# Side-chain replacements in a minibinder for a nitrate reductase delta subunit

Target, the nitrate reductase delta subunit from unclassified Chloroflexota (possibly one domain of it): MGVYGLLAEAFTYPHPALLAELQAGLAGLGRRHPAQPGLAAFCTRIARLSLEEWEELATRTLDLSPAAAPYVGFQIWGDSYPRGEFMSKLNRAMYELDIDPAGELPDHVTPVLRYLDAAAAPLPELVEHLPVAVTRMLAILREKDQDNPYVSLFEAVLAAAEGLRVKA

Starting binder, 73 residues: MSEKIAKLFADKLKNLDPSDVEAFIRVINKFYRRHAKRDPEEFRKFLKKLLEALKENDEGSDIIIEYIIKLLN

Structure prediction before any mutation:
């Protein structure tokens, strides 16, 4: 599991072993990876919370905040036909790699990050739009809740996503 | 699943824009998949608390109420 897989796990619903798993993955991450500082800060901030406090934070931040909703296509196009076409392409690409969105829409950051971890040549439209979508999510979260630990996690995703565009 | 999570859902329901109803149902489905098999009695308590919150707001989404009732059956 690479950095995108680790970032995807950080977005999953909190459970008792999750923080320790993230810290172990962080220790195995390349020291020079652009996502390392943000993910480390996220883990440090989360470590101050009980599991229940983290569950409440994750629910409030990721599930019940439609303006900062963590859906790539939504942040670019809203609920529209172009978002539907984007999701259709993501579904096909994920199916070809045996990636199950697990009940999420395919443009949710979690399955998107799992796809990026597995894909040797990710969809160009995703590579193009991911940094823009994450920048919008991050701006909204900072405005609404500037001290939210998930700010650091979105910063880590943005740093990783900018690396994809440079390589492309 | 904490009492505070049920309150977060209830508070969101009070101010739910009609355009967000489908997205809210998707979140309930996500919590169903996450919790229903592992702790079905706790998830049913969560759904009942949501219904109670919706009774306090009669302007609530009838679609969401019907969906929650289906999940309780």
């Amino acid at each position: 599991m690479g950095v995108y897989g680790l970032l995807a796990e950080a977005f999953t619903y909190p459970h008792p072993a999750l923080l320790a798993e993230l810290q172990a993955g962080l220790a195995g991450l390349g020291r020079r990876h652009p996502a390392q500082p943000g993910l480390a800060a996220f883990c440090t901030r989360i470590a101050r919370l009980s599991l229940e406090e983290w569950e409440e934070l994750a629910t409030r931040t990721l599930d019940l905040s439609p303006a900062a909703a963590p859906y790539v296509g939504f942040q670019i196009w809203g609920d529209s036909y172009p978002r539907g076409e984007f999701m259709s392409k993501l579904n096909r690409a994920m199916y070809e790699l045996d990636i199950d969105p697990a009940g999420e829409l395919p443009d949710h950051v979690t399955p998107v990050l799992r796809y990026l971890d597995a894909a040797a040549a990710p969809l160009p439209e995703l590579v193009e739009h991911l940094p823009v979508a994450v920048t919008r999510m991050l701006a909204i979260l900072r405005e609404k809740d500037q001290d939210n630990p998930y700010v650091s996690l979105f910063e880590a995703v943005l740093a990783a996503a900018e690396g994809l565009r440079v390589k492309a | 699943m904490s009492e505070k999570i049920a309150k977060l859902f209830a508070d969101k329901l009070k101010n739910l824009d009609p355009s967000d109803v489908e997205a809210f149902i998707r979140v309930i489905n996500k919590f169903y998949r996450r919790h229903a098999k592992r702790d079905p009695e706790e998830f049913r308590k969560f759904l009942k608390k949501l219904l109670e919150a919706l009774k306090e707001n009669d302007e609530g989404s009838d679609i969401i109420i019907e969906y929650i009732i289906k999940l309780l059956n």

The site combined a helical stretch of the target, including Glu52, Glu55, Glu56, Thr59, Asp63 and Leu64, with loops bearing Tyr13, Pro66, Gly103, Glu104 and Leu105. The binder's N-terminus and helix 1 lay along the helical stretch, while its helix 2 reached Asp63 and the loops. All structures and outcomes here were predicted computationally, and none was tested by experiment. Each trial was compared with the working design, the best binder up to that point.

## The start of helix 1

In trial 1, the variant with binder Ile5 replaced by Arg was predicted to be a much weaker binder. Ile5 had packed against target Glu55 and Glu56, whereas the variant could not be placed on the target with confidence. Although Arg complements the charge of glutamate, this position probably needed a nonpolar surface against the carbon portions of those side chains.

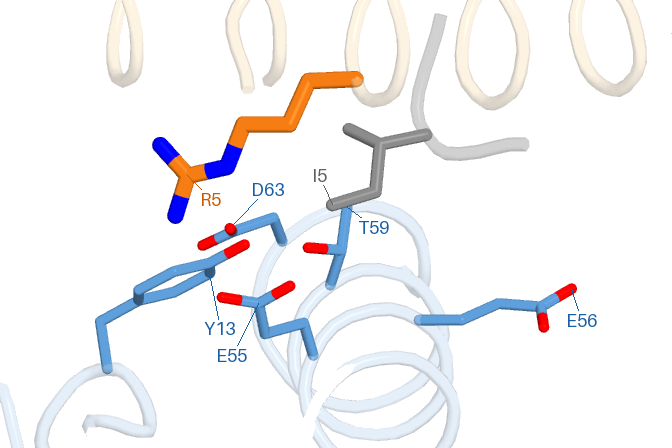
Binder Ile5 to Arg near target Glu55, Glu56 and Thr59, with the old side chain in gray, the new one in orange and target residues in blue. These views use one predicted model apiece and draw its polar contacts as dashes; the text follows the consensus of the predictions, so the two can differ.

With binder Glu3 to Pro, in trial 2, the modelled association improved. Glu3 had made no stable contact, and Pro only grazed target Glu52. Binder Ser2 gained a backbone hydrogen bond to target Glu55 and packing on Glu56, and binder Ile5 reached Thr59, although binder Arg26 left Leu105. Proline may have steadied the start of the helix while removing a negative charge near an acidic surface. It was carried forward.

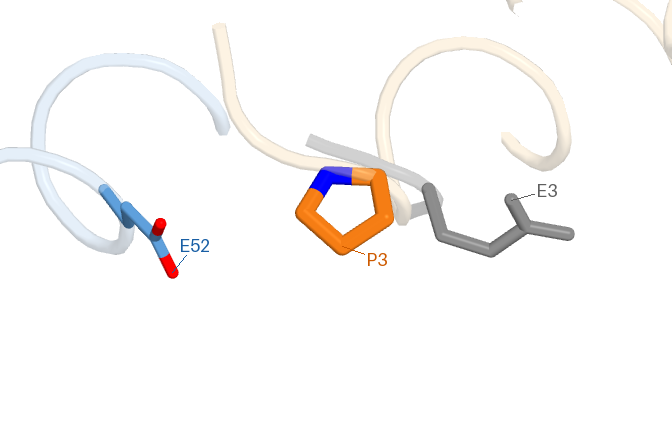
Binder Glu3 to Pro beside target Glu52.

## The end of helix 2 and the outer helices

The predicted consequence of binder His35 to Met, in trial 3, was weakened binding. His35 had rested on target Tyr13, but Met found no lasting partner, and binder Phe31 lost its contact with Thr59. A flat ring may have suited the tyrosine better than a flexible chain in this design, and His35 was retained.

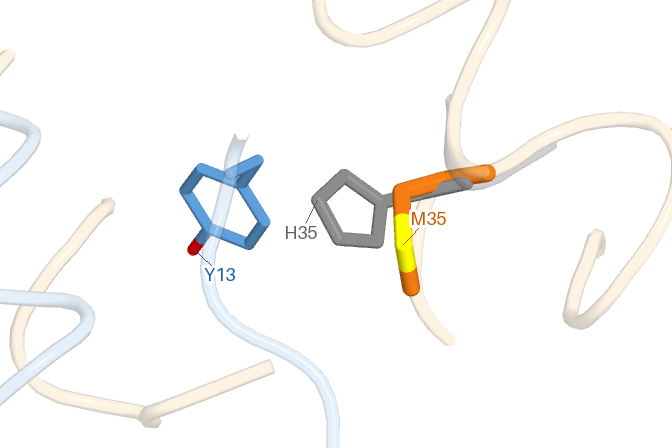
Binder His35 to Met beside target Tyr13.

In trial 4, the binder Tyr67 to His variant was predicted to bind more tightly than the working design. Neither residue, on helix 4, made steady contact with the target, so the contacts did not explain the gain. His67 was adopted.

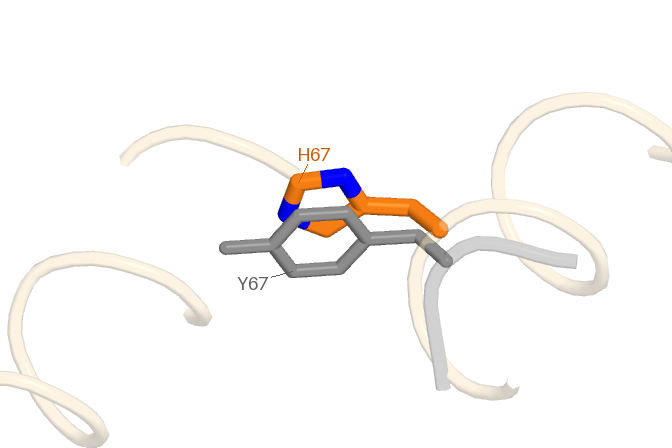
Binder Tyr67 to His, with no target residue close enough to draw.

Binder Lys45 to Ser, in trial 5, appeared inconsequential for predicted binding. This helix 3 position had no consistent target contact with either side chain, which probably explained its tolerance. Lys45 stayed.

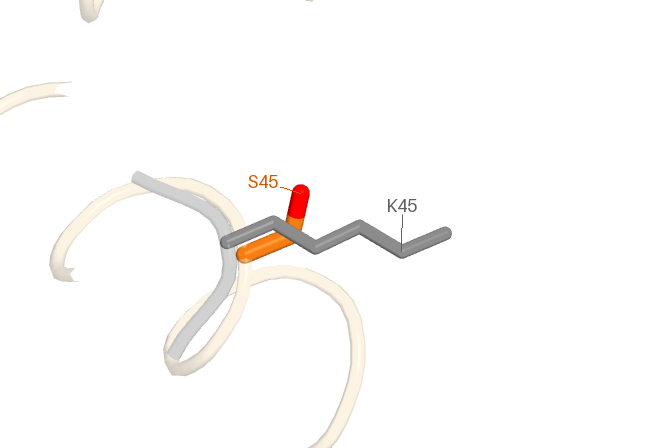
Binder Lys45 to Ser, with no target residue within drawing range.

## The contact face of helices 1 and 2

In trial 6, the computed effect of binder Ile5 to Phe on binding was neutral. Phe kept the packing on target Glu56 and Thr59 and added Glu55. Binder Lys30 and His35 gained hydrogen bonds to target Tyr71 and Tyr13, respectively, and binder Arg38 formed a salt bridge with Glu55, while binder Phe31 left Tyr13. Taken with the Arg result, this suggested that nonpolar character mattered more than exact shape at position 5. Ile5 was kept.

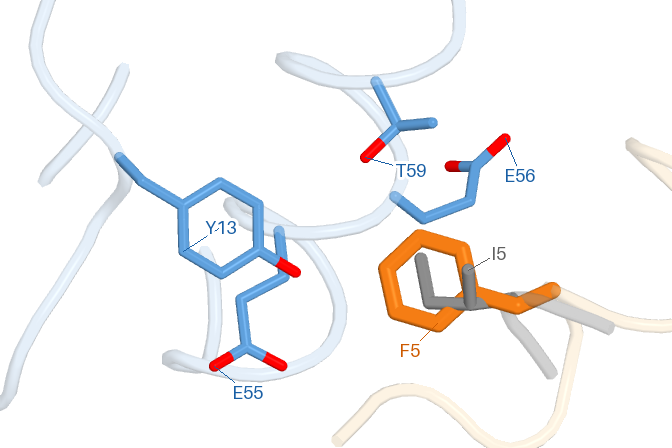
Binder Ile5 to Phe near target Glu55, Glu56 and Thr59.

The trial 7 variant, combining binder Met1 to Val, Lys4 to Asn, Phe9 to Trp and His35 to Leu, was predicted to be a far weaker binder. Val1 only brushed target Glu55, and Asn4 added a hydrogen bond to Glu56 but gave up a positive charge. Trp9 spread over target Thr59, Asp63 and Leu64, where Phe9 had touched Leu64. Leu35 lost the contact with target Tyr13, as did binder Phe31. The larger ring may have displaced helix 2, but no replacement could be blamed individually, and none was kept.

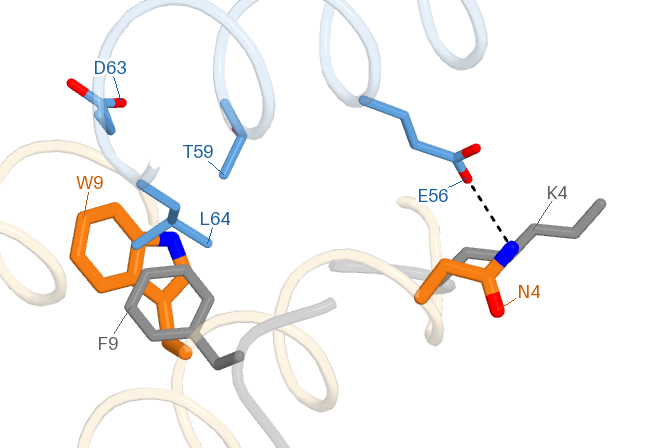
Binder Phe9 to Trp and Lys4 to Asn near target Glu56, Thr59, Asp63 and Leu64.

With binder Lys12 to Gln, Asp20 to Glu, Val27 to Ala and Phe31 to Gln together, in trial 8, the predicted association improved. The longer Glu20 packed on target Pro66, which Asp had only skimmed, and binder Lys30 gained a hydrogen bond to Tyr71. The other contacts became lighter: Gln12 with target Leu64 and Pro66, Ala27 with Asp63, and Gln31 with Thr59 and Asp63, while Tyr13 lost its contact with position 31. Less nonpolar bulk beside Asp63 may have suited that charged residue, although the contributions were not separated. All four were carried forward.

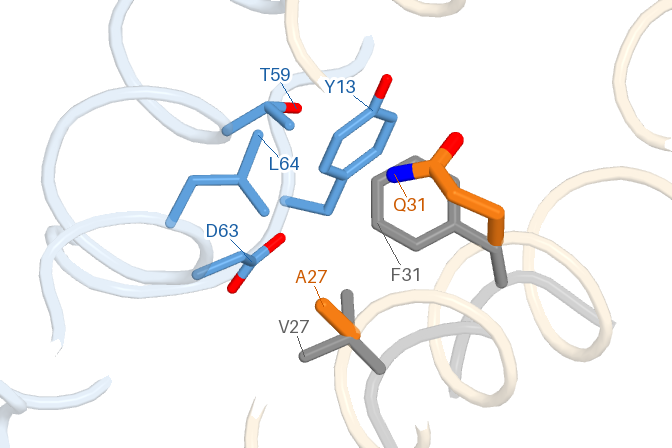
Binder Phe31 to Gln and Val27 to Ala near target Tyr13, Thr59, Asp63 and Leu64.

In trial 9, the expected consequence of binder Leu8 to Phe, Phe9 to Trp, Gln12 to Met and Ala27 to Thr was greatly weakened binding. Leu8 had packed on target Arg60 and Phe9 on Thr59 and Leu64, with Gln12 and Ala27 lightly touching Leu64. No reliable arrangement emerged for the variant, which was discarded. Two enlarged neighbours may have crowded the target helix, but this remained an inference.

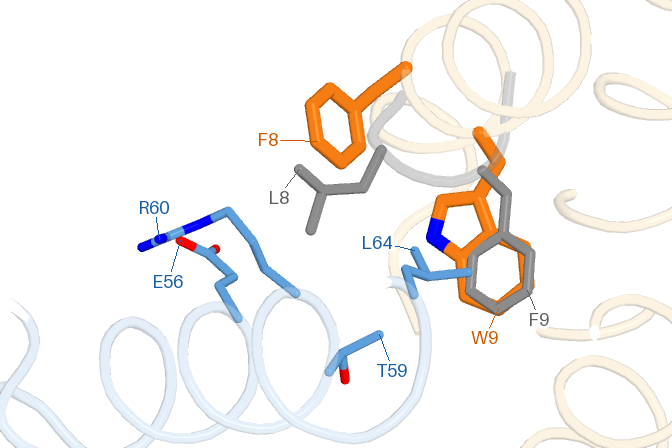
Binder Leu8 to Phe and Phe9 to Trp, laid onto the earlier design's pose, near target Glu56, Thr59, Arg60 and Leu64.

The binder Lys30 to Met variant of trial 10 was predicted to bind less tightly than the working design. Lys30 had formed salt bridges with target Asp63 and Glu104 and a hydrogen bond with Tyr71, whereas Met merely rested against Asp63. Met has a similar reach but no charged amino group, so the loss probably reflected those polar interactions. Lys30 was retained.

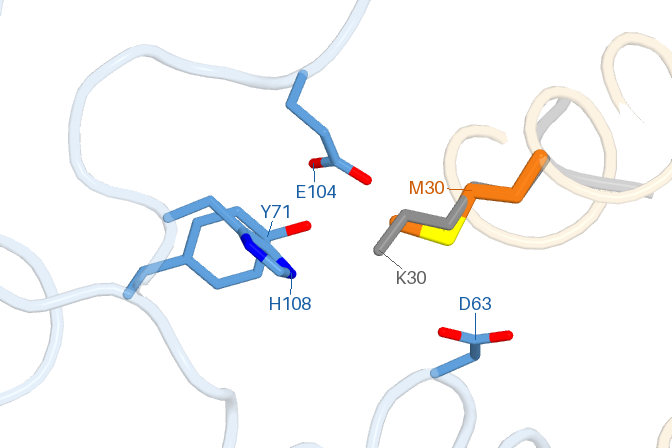
Binder Lys30 to Met among target Asp63, Tyr71, Glu104 and His108.

In trial 11, binder Lys4 to Leu, Leu8 to Val, Arg33 to Phe and Arg34 to Leu together appeared unfavorable to predicted binding. Leu4 extended its packing from target Glu56 to Glu52 and Glu53, and Val8 touched Glu56 as well as Arg60. Phe33 gave up target Gly103 for a marginal contact with Ala102. Leu34 stayed on target Tyr13 but lost the salt bridge to Asp63, and binder Lys30 lost its bond to Tyr71. Removing three positive charges opposite an acidic site plausibly outweighed the added packing, and the set was dropped.

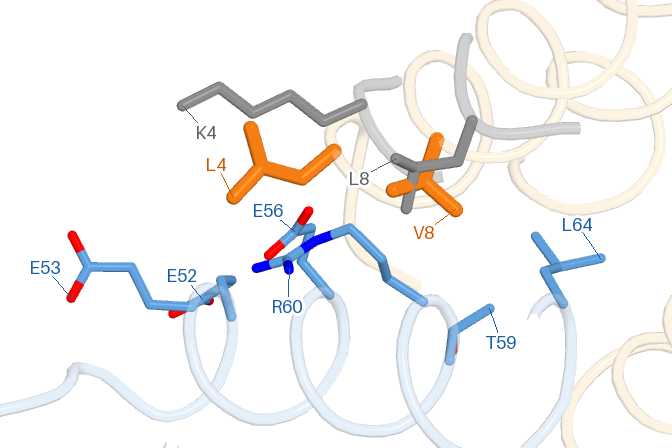
Binder Leu8 to Val and Lys4 to Leu near target Glu52, Glu53, Glu56 and Arg60.

The computed effect of binder Phe9 to Asn, Gln12 to Met, Arg26 to Met and Ala27 to Ile, in trial 12, was strongly negative. Asn9 lost target Leu64 and scarcely reached Thr59. Met12 packed on target Leu64, Met26 preserved the contact with Leu105, and Ile27 made no stable contact. The bond from binder Lys30 to target Tyr71 also disappeared. Losing the aromatic ring was a plausible cause, though not an isolated one, and the working design stood.

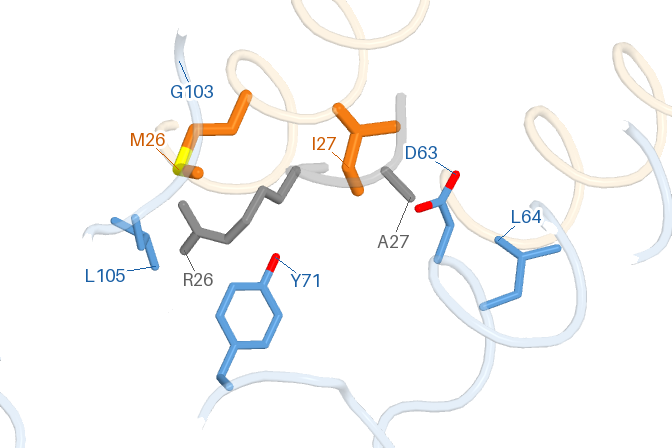
Binder Arg26 to Met and Ala27 to Ile near target Asp63, Leu64, Tyr71 and Leu105.

## The N-terminal loop and the two contact helices

In trial 13, the variant with binder Ser2 replaced by Asn was predicted to be a stronger binder. Asn kept the hydrogen bond that Ser had made to target Glu56, added one to the backbone of Glu52, and packed on Glu52 instead of Glu56. Its longer amide side chain apparently allowed it to span both residues. Binder Ile5 and Leu8 regained packing on target Thr59. Binder His35 left target Tyr13, suggesting that this contact was dispensable here. Asn2 was adopted.

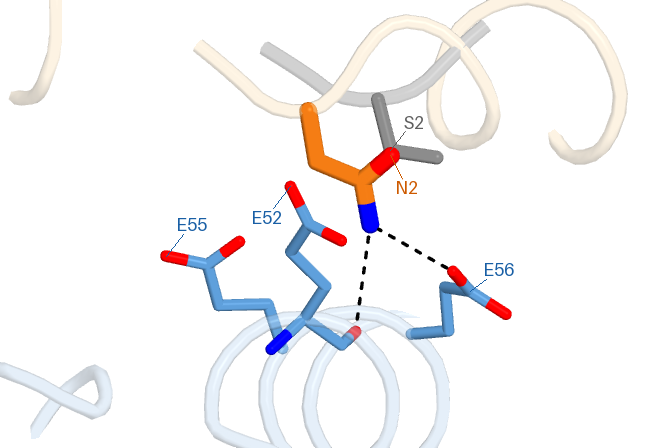
Binder Ser2 to Asn near target Glu52, Glu55 and Glu56.

With binder Ala23 to Thr, in trial 14, the modelled association held steady. Thr packed on target Pro66, where Ala had made no steady contact, and binder Arg33 gained a salt bridge to Glu104. These additions brought no clear benefit, and Ala23 remained.

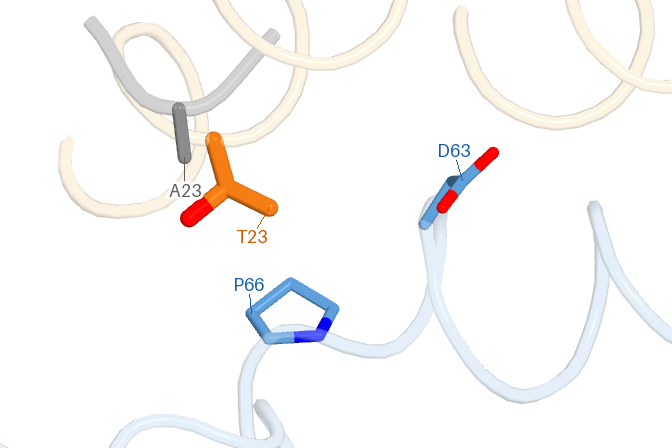
Binder Ala23 to Thr near target Asp63 and Pro66.

In trial 15, the predicted consequence of binder Asn2 to Lys, Phe9 to Glu, Phe24 to Val and Lys30 to His was severely weakened binding. The variant yielded no trustworthy placement and was not kept. It altered the hydrogen-bonding partner of target Glu52 and Glu56, both rings against Leu64, and the link between Asp63 and Glu104. Glu9 also brought negative charge to an acidic site, but the individual costs could not be resolved.

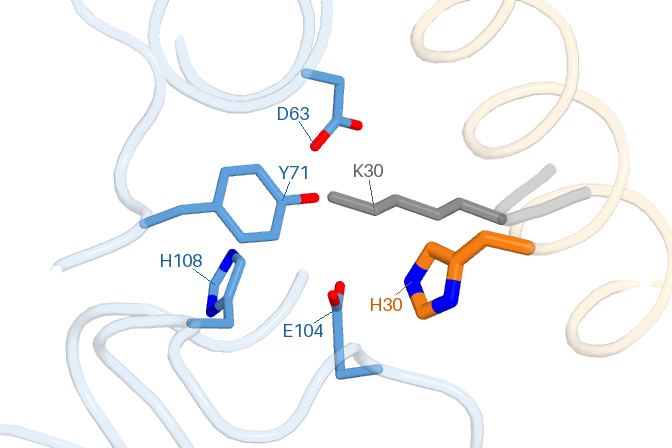
Binder Lys30 to His, laid onto the earlier design's pose, among target Asp63, Tyr71, Glu104 and His108.

## The complex and the target's preferences

The best design, from trial 13, carried Ser2 to Asn, Glu3 to Pro, Lys12 to Gln, Asp20 to Glu, Val27 to Ala, Phe31 to Gln and Tyr67 to His. It was predicted to bind far better than the starting design, with a confidently modelled interface.

Final sequence: MNPKIAKLFADQLKNLDPSEVEAFIRAINKQYRRHAKRDPEEFRKFLKKLLEALKENDEGSDIIIEHIIKLLN

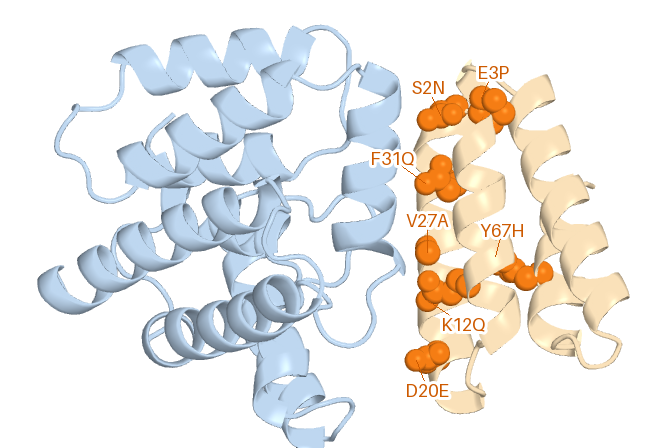
The final complex, with the target in pale blue, the binder in pale orange and side chains that differ from the start as orange spheres.

The predictions favored a nonpolar strip of binder Ile5, Leu8, Phe9 and Phe24 along target Glu56, Thr59 and Leu64. Position 5 accepted Phe as well as Ile. Every variant that replaced Phe9 fared much worse, although each carried other replacements. Around this strip, they favored Pro3 to begin helix 1 and Asn2 to hydrogen-bond with target Glu52 and Glu56. Binder Gln12, Glu20, Ala27 and Gln31 were supported only as a group, with Gln12 finally bonding to the backbone of target Leu64 and Glu20 resting on Pro66.

On helix 2, the predictions favored positive charge, most clearly binder Lys30 between target Asp63, Glu104 and Tyr71, and more tentatively Arg34 against Asp63 and Tyr13. They argued against Arg at position 5, Met at position 35, and exchanging the interface's basic residues for nonpolar ones, even where this added packing.